Q: The target is the cyclophilin TM1367-like domain-containing protein from the Terrabacteria group.

Target sequence: MKRICLEFPNKMQIHATLLEKEEPELCESLWDFIEEEQHFICHNTLSTGYSFAAFPRPTRSPNTDSHLANPIGRNKIGYTKLKCGDLIWSGSKLYVVYGTCTEPSIAGAVTAIVDSEELDALVAAGLNVWDHTYYYHKLAVLKVRREV

Starting binder: GAFELAKSLGKGFVEVRPENLEENKEEFSSPDDYLEVVADMFVQDIFEITSPEEKAKYAKKLFDFLKEELIKKEENQ

Modelled complex:
């Protein structure tokens, strides 16, 4: 099973397993994209609830609608049905769910799931990402790499 | 201006400060690259502009504003 590590701005390292049976195309895309460690800029909005979108540095995707549901996803579910620990790879952006999502108009294909024992750490890390833009007014950088 | 609008809407934003650029220098190829990212975030997150044409237009205007702000802050340090 392919596994990934997310290193949050607060330095927590959080691990997830790719859903290779459910989303083979998205998992292959993500795995190839992170052959080397990739850095993402985190974007929070009030409209999505406890989730954020991570945009890669430097910009590598030509898809200008990458914040929308990925058309190659096989098992899309509405954002309000996502749960803490769900990771959605759109093909160019990573959506990280650390609690209840409130955006009803979009769907995503869950591509990876964070280890259940790390969910409390994920909540703390997600809130730290929120604090970067709402209190510190600093960039929040997420590092994503293959787990060896 | 733009920062006051973000605060009045209760939205998060990134400030343009020399120390923030230095702290994140490995993420950016230049100060202009940093300013472009901050401007894009502002256009995307605060103004919620998703049209590529309109996004580029407002990002350019905001980039120019943020560059002047960075220069002012550097002069005051």
């Amino acid at each position: 099973m392919k596994r990934i590590c997310l290193e949050f701005p607060n330095k927590m390292q959080i691990h997830a397993t790719l859903l290779e049976k459910e989303e083979p195309e998205l998992c292959e895309s993500l795995w190839d994209f992170i052959e080397e460690e990739q850095h993402f800029i985190c974007h929070n909005t009030l409209s999505t609830g406890y989730s954020f979108a991570a945009f890669p540095r430097p910009t590598r995707s030509p898809n200008t609608d990458s914040h929308l549901a990925n058309p190659i996803g096989r098992n899309k579910i509405g954002y309000t049905k996502l749960k803490c620990g769900d990771l959605i790879w759109s093909g160019s952006k990573l959506y990280v769910v650390y609690g209840t999502c409130t955006e009803p108009s979009i769907a995503g294909a869950v591509t990876a799931i964070v280890d259940s024992e790390e969910l409390d750490a994920l909540v703390a890390a997600g809130l730290n990402v929120w604090d970067h833009t709402y209190y510190y007014h600093k960039l929040a950088v997420l590092k994503v790499r293959r787990e060896v | 201006g733009a920062f006051e609008l973000a605060k009045s809407l209760g939205k998060g934003f990134v400030e343009v400060r020399p120390e923030n650029l230095e702290e994140n220098k490995e993420e950016f190829s230049s100060p202009d690259d940093y300013l472009e990212v901050v401007a894009d975030m502002f256009v995307q997150d605060i103004f919620e502009i998703t049209s590529p044409e309109e996004k580029a237009k407002y990002a350019k205007k905001l980039f120019d504003f943020l560059k002047e702000e960075l220069i002012k802050k550097e002069e005051n340090q």

Structures and binding effects alike are computer predictions drawn from modelled interfaces, not measurements. Take a double mutant first: Glu15→Ser and Glu27→Ser. In the starting binder, Glu15 on helix 1 packs on the target's His137 and pairs with it backbone to backbone, while Glu27, in the loop before helix 2, hydrogen-bonds to the target's His39 and packs on His39 and Val141. Would the double mutant bind more tightly or more loosely than the starting design?

A: Much more loosely, by prediction. The model no longer places this mutant reliably on the target, so there are no new contacts to read. Serine is short and uncharged, so it probably cannot replace what glutamate offers, but the pair doesn't show which substitution matters more. The starting design remains the running best.

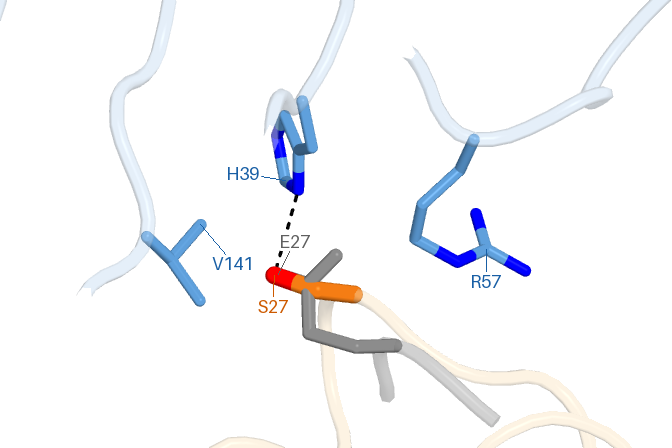
Glu27→Ser in close-up, with the old side chain gray, the new one orange and the target's His39, Arg57 and Val141 blue. Throughout, dashed lines are the polar contacts of just the one model drawn; the text counts only contacts that most of the models share.

Q: Next, Arg17→Ala, on helix 1. Arg17 has no steady contact with the target. I was wondering whether losing it makes this a weaker binder.

A: Not weaker; stronger, in fact, is the prediction, and this mutant becomes the running best. Ala17 touches nothing on the target either, but the whole binder settles differently. Leu9 now packs on the target's Tyr134, and Phe13 packs on Thr133 and Lys138 in place of its backbone hydrogen bonds to Thr133 and His137. Val14 lets go of Lys138. The contacts show the shift but not why removing Arg17 would cause it.

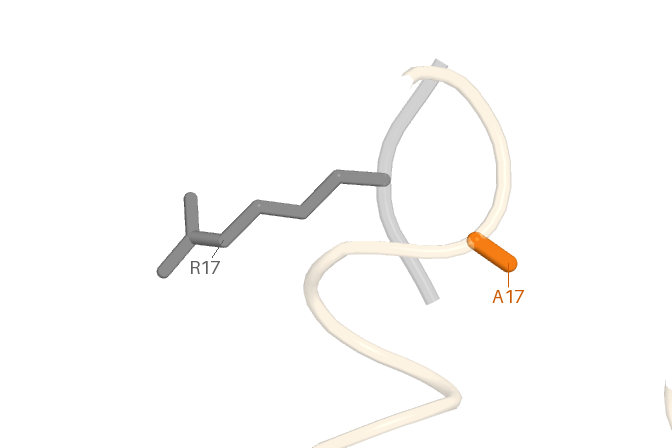
Arg17→Ala in close-up, where no target residue is close enough to be drawn.

Q: On helix 2, Asp33→Glu and Val37→Phe together. Asp33 forms a salt bridge with the target's Arg57, and Val37 packs on Ile41 and Arg57. True or false: with both substitutions, the binder no longer binds as well as the running best.

A: True, it is predicted to bind less well, so the running best stands. Glu33 keeps the salt bridge, and Phe37 even adds Phe55 to Val37's contacts. Nearby, Asn24, Glu27 and Phe28 each gain a contact as well. More contacts, then, but not better predicted binding. A bulky phenyl ring may crowd a spot that suits valine, though the longer acid at 33 could equally be to blame.

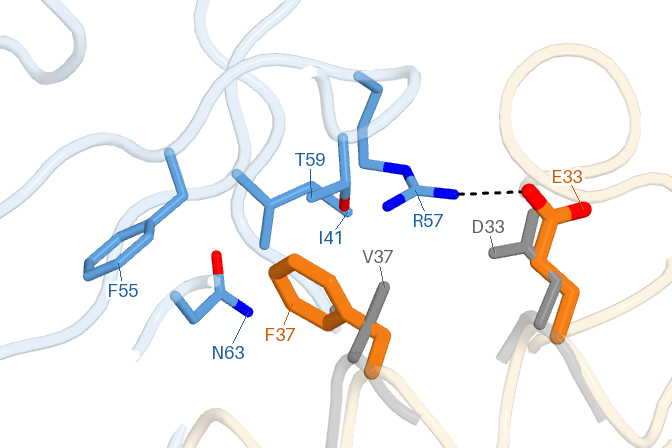
Val37→Phe and Asp33→Glu in close-up, with the target's Ile41, Phe55, Arg57, Thr59 and Asn63.

Q: Glu27→Lys, alone this time. Glu27 hydrogen-bonds to the target's His39, packs on His39 and Val141, and in the running best also makes a backbone hydrogen bond to Arg57. Should this substitution be avoided?

A: Yes, predicted binding drops, and the mutant is set aside. Lys27 still reaches His39 and Val141, but the backbone hydrogen bond to Arg57 is gone. Away from the site, Asp40 and Lys55 lose their packing on Asn63 and Thr64. The likely reason is charge: a positive side chain now sits near the positive Arg57, where a negative one sat before.

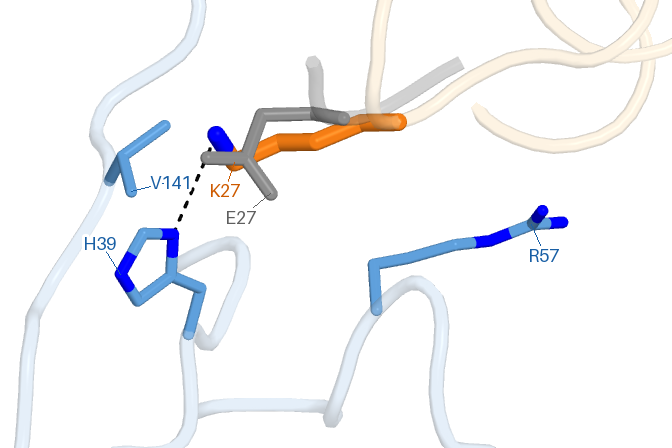
Glu27→Lys in close-up, with the target's His39, Arg57 and Val141.

Q: I'm planning to introduce Glu27→Asn together with Phe42→Gln. Glu27's contacts are as before, and Phe42, on helix 2, packs on the target's Thr133 and Tyr134. What happens to binding?

A: It is expected to fall a long way, so the running best is unchanged. Asn27 keeps both hydrogen bonds, to His39 and Arg57, but packs only on Val141. Gln42 holds nothing steadily. The binder also shifts: Leu9 leaves Tyr134, and Phe13 swaps its packing on Thr133 and Lys138 for backbone hydrogen bonds. A polar glutamine probably cannot stand in for an aromatic ring against Tyr134, though the loss of charge at 27 may count too.

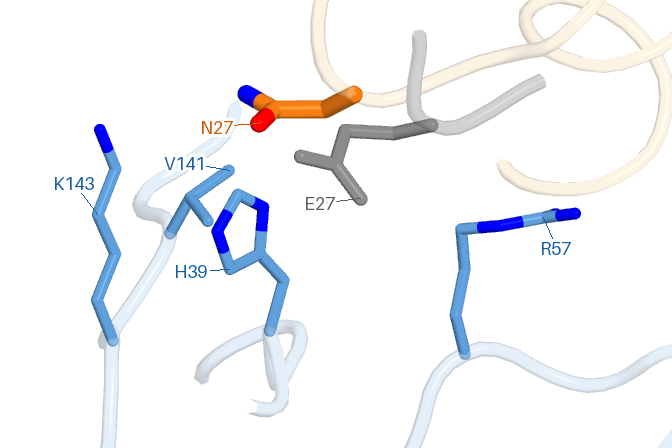
Glu27→Asn in close-up, with the target's His39, Arg57, Val141 and Lys143.

Q: Ile49→Val, in the loop after helix 2. Ile49 packs on the target's Glu103. Would you tell me whether this mutant binds more tightly or more loosely than the running best?

A: Neither; it is predicted to bind about as well, and the running best is kept. Val49 has no steady contact with the target. Losing Ile49's one contact costs little, presumably because an apolar side chain gains little from a charged glutamate.

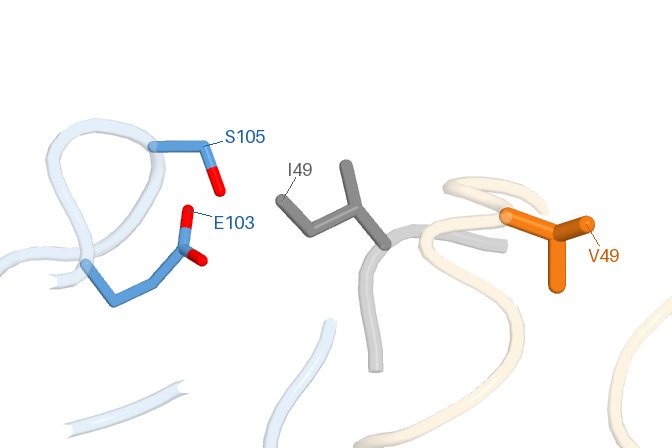
Ile49→Val in close-up, with the target's Glu103 and Ser105.

Q: Same loop, two substitutions: Glu48→Asp and Ile49→Leu. Glu48 hydrogen-bonds to the target's Ser47, and Ile49 packs on Glu103. Does the pair make a weaker binder?

A: Not weaker, just equivalent, as far as the model can tell, so nothing is carried forward. Asp48 only grazes Ser47 and Ser66, and Leu49 lies loosely against Glu103, Ser105 and Ile106. Lys55 picks up a hydrogen bond to the backbone of Thr64. The shorter acid probably reaches Ser47 less well, and that bond seems to matter little here.

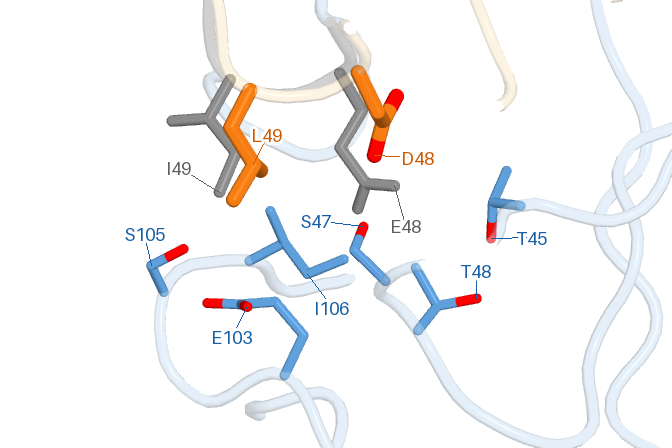
Glu48→Asp and Ile49→Leu in close-up, with the target's Thr45, Ser47, Thr48, Glu103, Ser105 and Ile106.

Q: Now Glu23→Lys with Ile49→Val. Glu23, on helix 1, forms a salt bridge with the target's Lys138; Ile49 packs on Glu103. True or false: the binder no longer binds as well as the running best.

A: False; it is predicted to bind just as well, though no better, so the running best stays. Lys23 faces Lys138 with the same charge, and Val49 makes only light contact around Glu103. Asn24 gains packing on Leu139. Swapping attraction for repulsion should hurt, yet the prediction hardly moves, so the salt bridge at 23 probably contributes little overall.

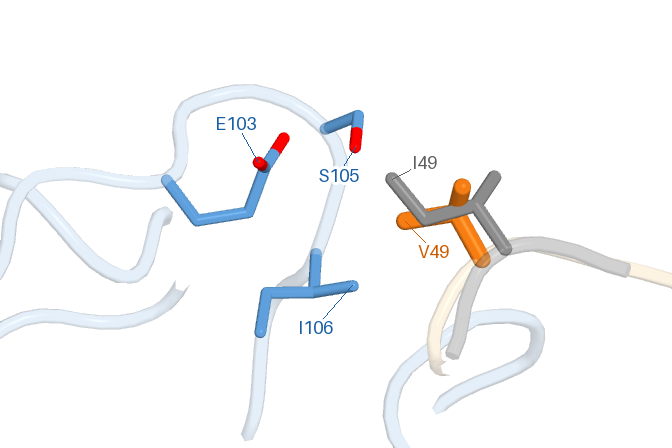
Ile49→Val, from the mutant that also carries Glu23→Lys, in close-up with the target's Glu103, Ser105 and Ile106.

Q: Two acid-for-acid swaps: Glu23→Asp and Asp33→Glu. Glu23 pairs with the target's Lys138 and Asp33 with its Arg57. Should this combination be avoided?

A: Yes, binding is predicted to drop, and the running best holds. Both salt bridges survive, but Asp45 on helix 2 loses a hydrogen bond to the target's Tyr134. Charge is unchanged, so side-chain length is the likelier issue. The contacts don't say at which position.

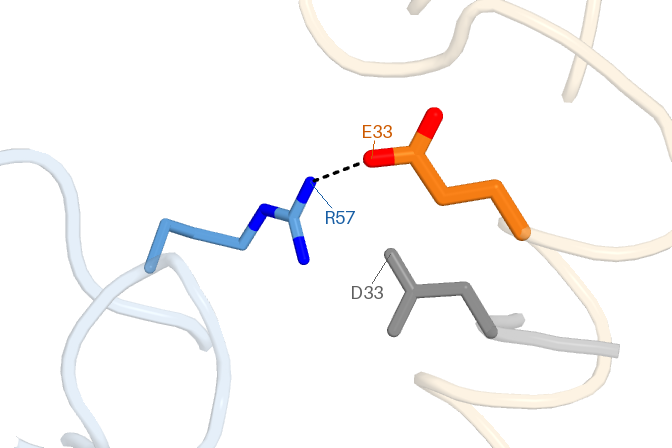
Asp33→Glu in close-up, with the target's Arg57.

Q: I'm planning to introduce Phe28→Asp and Met41→Asp. Phe28, in the loop before helix 2, packs on the target's Arg57 and Leu139; Met41, on helix 2, packs on His43. What happens to binding?

A: It decreases sharply in the prediction, and the mutant is dropped. The model finds no dependable placement for it, so no new contacts can be described. Two apolar side chains that pack on the target have become charged ones, which probably costs that packing. The two effects can't be separated.

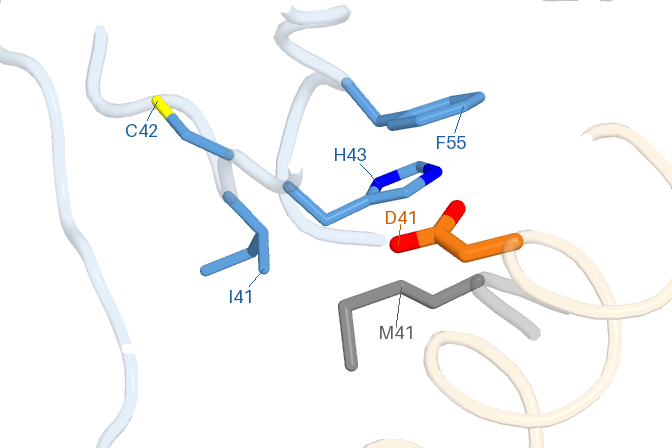
Met41→Asp in close-up, with the target's Ile41, Cys42, His43 and Phe55.

Q: Phe28→Val and Lys55→Arg. Phe28 packs on the target's Arg57 and Leu139, and Lys55, on helix 3, packs on Thr64. Does the double mutant bind more tightly or more loosely than the running best?

A: More tightly, by prediction, and both substitutions go into the new running best. Val28 only brushes Leu139, and Arg55 rests lightly near Asn63 and Thr64. The neighbours do more: Asn24 packs on Leu139, and Glu27 on Ile41 and Arg57. The smaller valine may leave them room, while arginine keeps the positive charge at 55. Neither substitution can claim the gain alone.

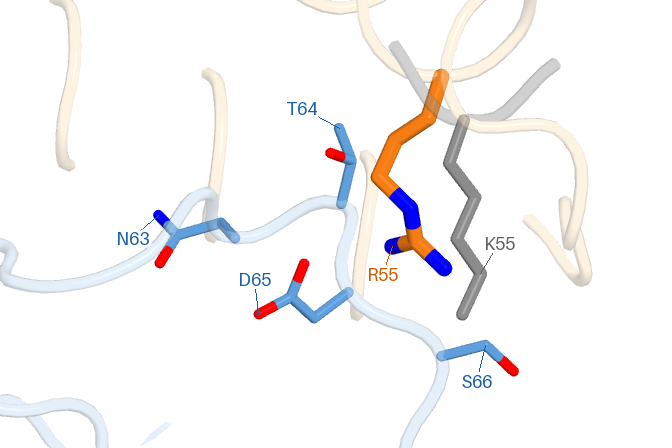
Lys55→Arg in close-up, with the target's Asn63, Thr64, Asp65 and Ser66.

Q: Phe13→Glu with Ile46→Asn. Phe13, on helix 1, packs on the target's Thr133, His137, Lys138 and Leu139. Ile46, in the loop after helix 2, lies lightly against the target's Leu46. Is this a weaker binder?

A: Yes, a much weaker one, according to the prediction, so the running best is untouched. The mutant has no trustworthy placement on the target. A charged glutamate probably cannot replace the broad aromatic packing of Phe13, though Ile46→Asn may add to the loss.

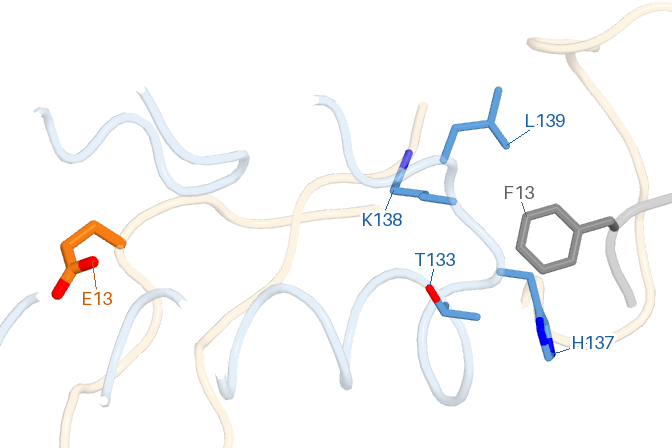
Phe13→Glu laid onto the earlier design's pose, with the target's Thr133, His137, Lys138 and Leu139.

Q: Two helix 1 substitutions, Ala2→Glu and Glu15→Asp. In the running best, neither residue steadily touches the target. True or false: the binder no longer binds as well.

A: False; it is predicted to bind better now, and the pair joins the running best. Glu2 and Asp15 still make no steady contact. The visible change is elsewhere, where Phe47 now packs on the target's Leu46 and Ser47. Nothing in the contacts links that to either substitution, so the gain stays unexplained.

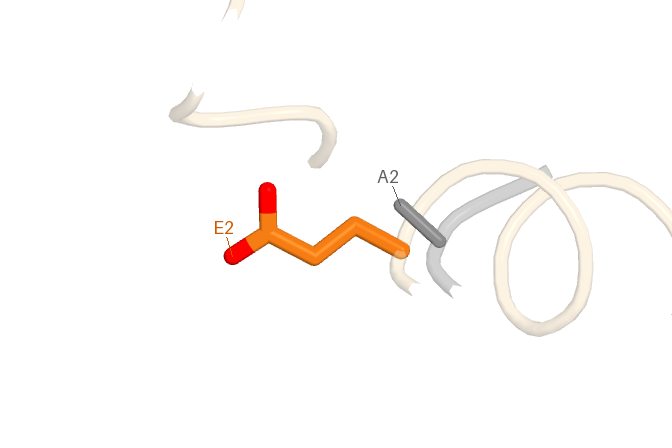
Ala2→Glu in close-up, where no target residue is close enough to be drawn.

Q: Phe13→Ile and Met41→Tyr. Phe13 packs on the target's Thr133, His137, Lys138 and Leu139. Met41 packs on His43 and makes a backbone hydrogen bond to it. Should these be avoided?

A: Yes, as a pair; predicted binding falls steeply, and the running best remains. Ile13 keeps only His137. Tyr41 holds His43 and adds Ile41 and Phe55, but the binder shifts, and Gly12, Asp40 and Phe42 lose contacts with His137, Asn63 and Tyr134. Isoleucine is smaller than phenylalanine and has no ring, which probably explains the thinner packing at 13. Tyr41's share of the loss is unclear.

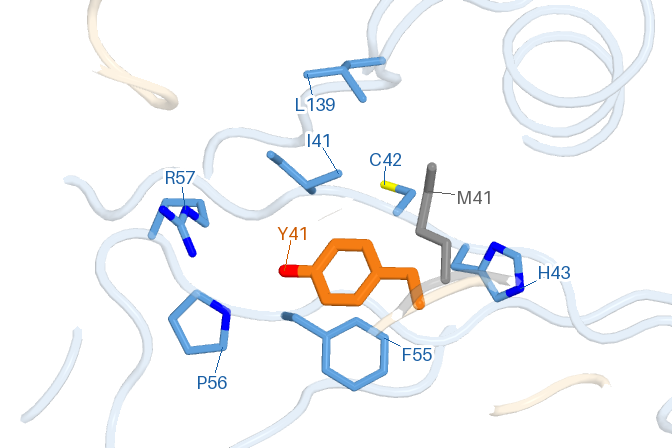
Met41→Tyr in close-up, with the target's Ile41, Cys42, His43, Phe55, Pro56, Arg57 and Leu139.

Q: I'm planning to introduce Asn20→Arg and Tyr34→Phe. Asn20's side chain, on helix 1, hydrogen-bonds to the backbone of the target's His137, and Tyr34, on helix 2, packs on Leu139. What happens to binding?

A: A large decrease is predicted, so the running best carries on. Arg20 actually gains contacts, bonding to the backbone of Tyr136 and His137 and packing on His137 and Lys138. Phe34 still packs on Leu139. Elsewhere, Gly12 and Val16 let go of His137, and Asp40 loses its hydrogen bond to Asn63. Arginine's positive charge beside Lys138 is a plausible cost, but losing tyrosine's hydroxyl could matter as well.

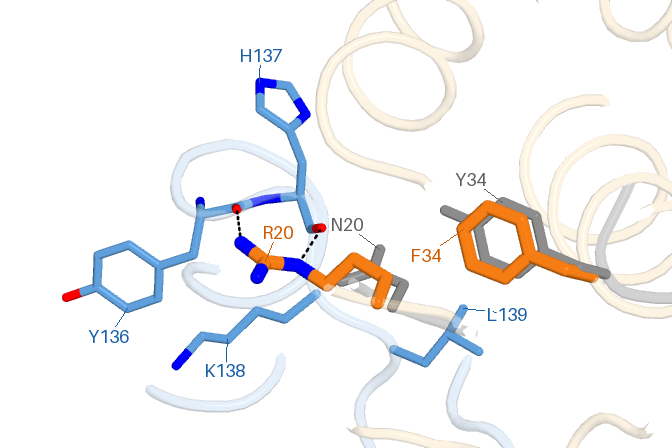
Asn20→Arg and Tyr34→Phe in close-up, with the target's Tyr136, His137, Lys138 and Leu139.

Q: Ala56→Met, on helix 3. Ala56 makes only slight contact with the target's Thr64. Is the mutant a tighter or a looser binder than the running best?

A: Neither; the prediction puts it about level, and it isn't carried forward. Met56 has no steady contact, and Asp40 loses its hydrogen bond to Asn63. The longer apolar side chain probably finds no apolar partner beside Thr64.

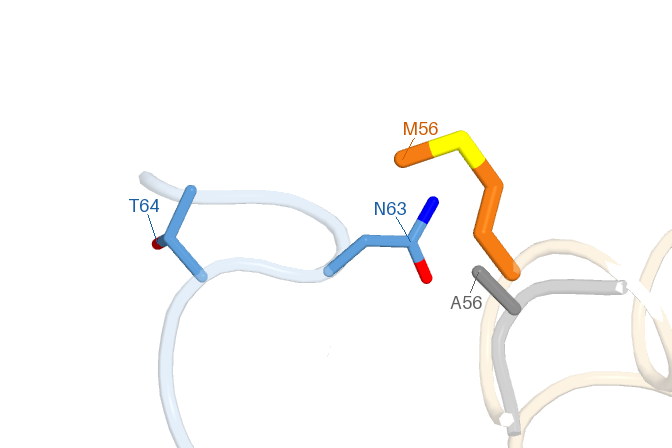
Ala56→Met in close-up, with the target's Asn63 and Thr64.

Q: Phe13→Tyr with Val37→Glu. Phe13 packs on the target's Thr133, His137, Lys138 and Leu139, and Val37 on Ile41 and Arg57. Does this make a weaker binder?

A: Yes, far weaker in the prediction, leaving the running best in place. The model cannot settle where this mutant sits. Both substitutions add polarity where the old side chains pack, most strongly the charge at 37, and that probably disfavors the fit. How much tyrosine alone would cost is unknown.

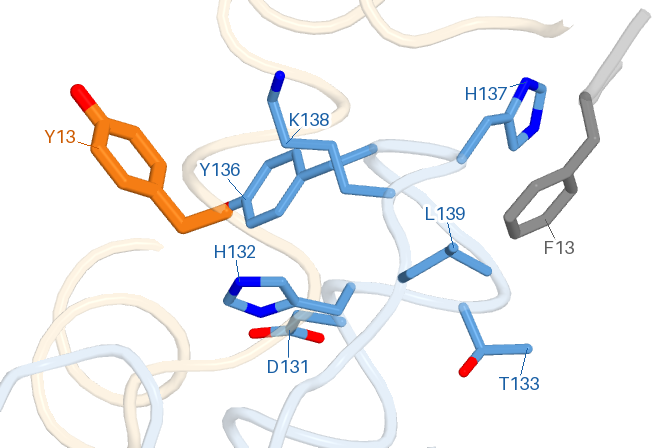
Phe13→Tyr laid onto the earlier design's pose, with the target's Asp131, His132, Thr133, Tyr136, His137, Lys138 and Leu139.

Q: Val16→Ala and Ala56→Leu. Val16, on helix 1, packs on the target's His137; Ala56 lies near Thr64. True or false: the binder no longer binds as well as the running best.

A: False; it is expected to bind just as well, but with no gain the running best stays. Ala16 merely skims His137, and Leu56 has no steady contact. Gly12 and Phe42 lose contacts with His137 and Tyr134, while Asn20 gains packing on Lys138 and Leu139 and a hydrogen bond to the backbone of Leu139. Those gains may offset the losses.

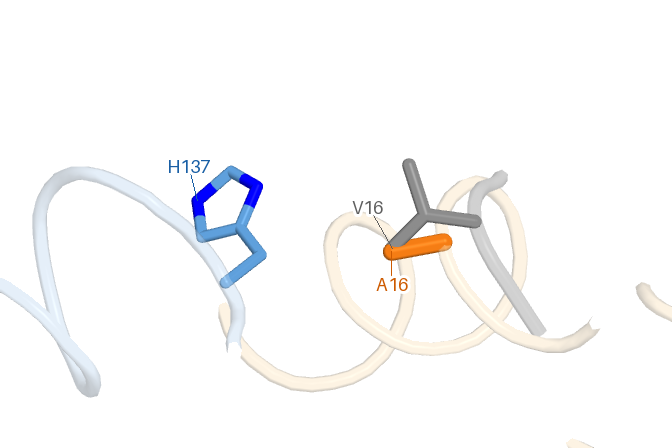
Val16→Ala in close-up, with the target's His137.

Q: Asn24→Gln and Glu27→Arg, both in the loop before helix 2. Asn24 packs on the target's Leu139. Glu27 hydrogen-bonds to His39, packs on Ile41, Arg57 and Val141, and makes a backbone hydrogen bond to Arg57. Should this pair be avoided?

A: Yes, predicted binding drops heavily, and the running best is kept. Gln24 gains a hydrogen bond to the backbone of Leu139, but Arg27 loses His39, Ile41 and its packing on Arg57. The binder shifts, and Asp45 and Phe47 come away from the target's Leu46. Arg27 also sits close to Lys143, and like charges there probably work against it.

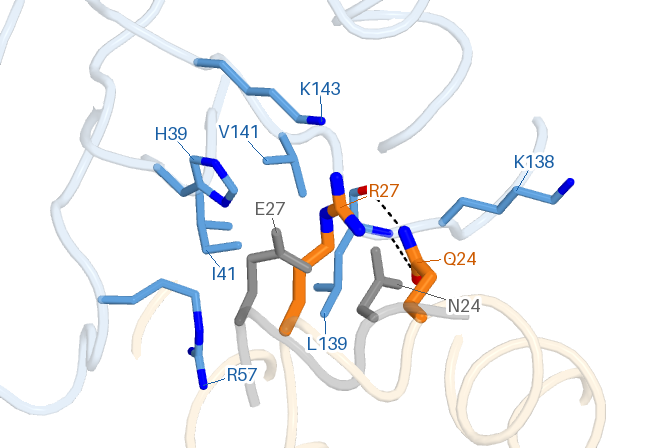
Glu27→Arg and Asn24→Gln in close-up, with the target's His39, Ile41, Arg57, Lys138, Leu139, Val141 and Lys143.

Q: Which design comes out best overall?

A: The one carrying Arg17→Ala, Phe28→Val, Lys55→Arg, Ala2→Glu and Glu15→Asp. It is predicted to bind far better than the starting design.

Best design: GEFELAKSLGKGFVDVAPENLEENKEEVSSPDDYLEVVADMFVQDIFEITSPEERAKYAKKLFDFLKEELIKKEENQ

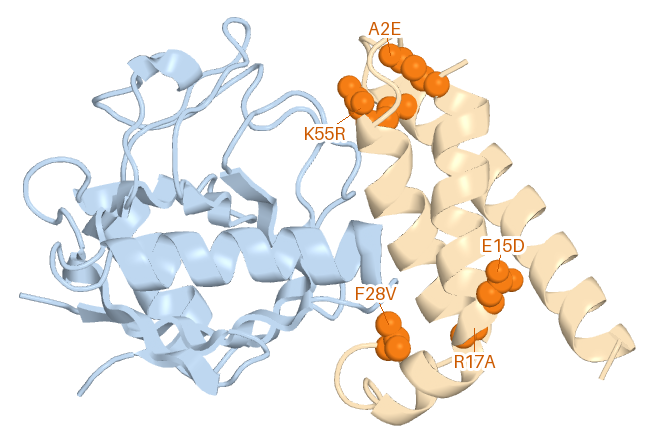
The whole complex, with the target pale blue, the binder pale orange and the side chains that differ from the start shown as orange spheres.

Q: So what does this target want from a binder?

A: The predictions favor an acid at 27, facing His39 and Arg57. Lysine alone weakens binding there, and serine, asparagine and arginine all appear in mutants that fare much worse. They also favor phenylalanine at 13, against Thr133, His137, Lys138 and Leu139; glutamate, isoleucine and tyrosine each sit in a much weaker pair. Phe42 against Tyr134 and Met41 against His43 look worth keeping on similar, unisolated evidence.

At 33, aspartate facing Arg57 looks preferable to glutamate, and at 37 a small apolar valine looks preferable to phenylalanine or glutamate, though each was changed only alongside another residue. Asn20 and Tyr34 are best left together. Position 28 tolerates valine, but aspartate there came with a large loss.

Positions 16, 23, 48, 49 and 56 look forgiving in the changes tried, except that Glu23→Asp shared in one weaker pair. Avoid adding positive charge near Arg57, Lys138 and Lys143 without good reason, although Lys23 seems tolerated. Avoid putting charge where apolar side chains pack. And don't judge by contacts alone: several mutants gain them and are still predicted to bind worse.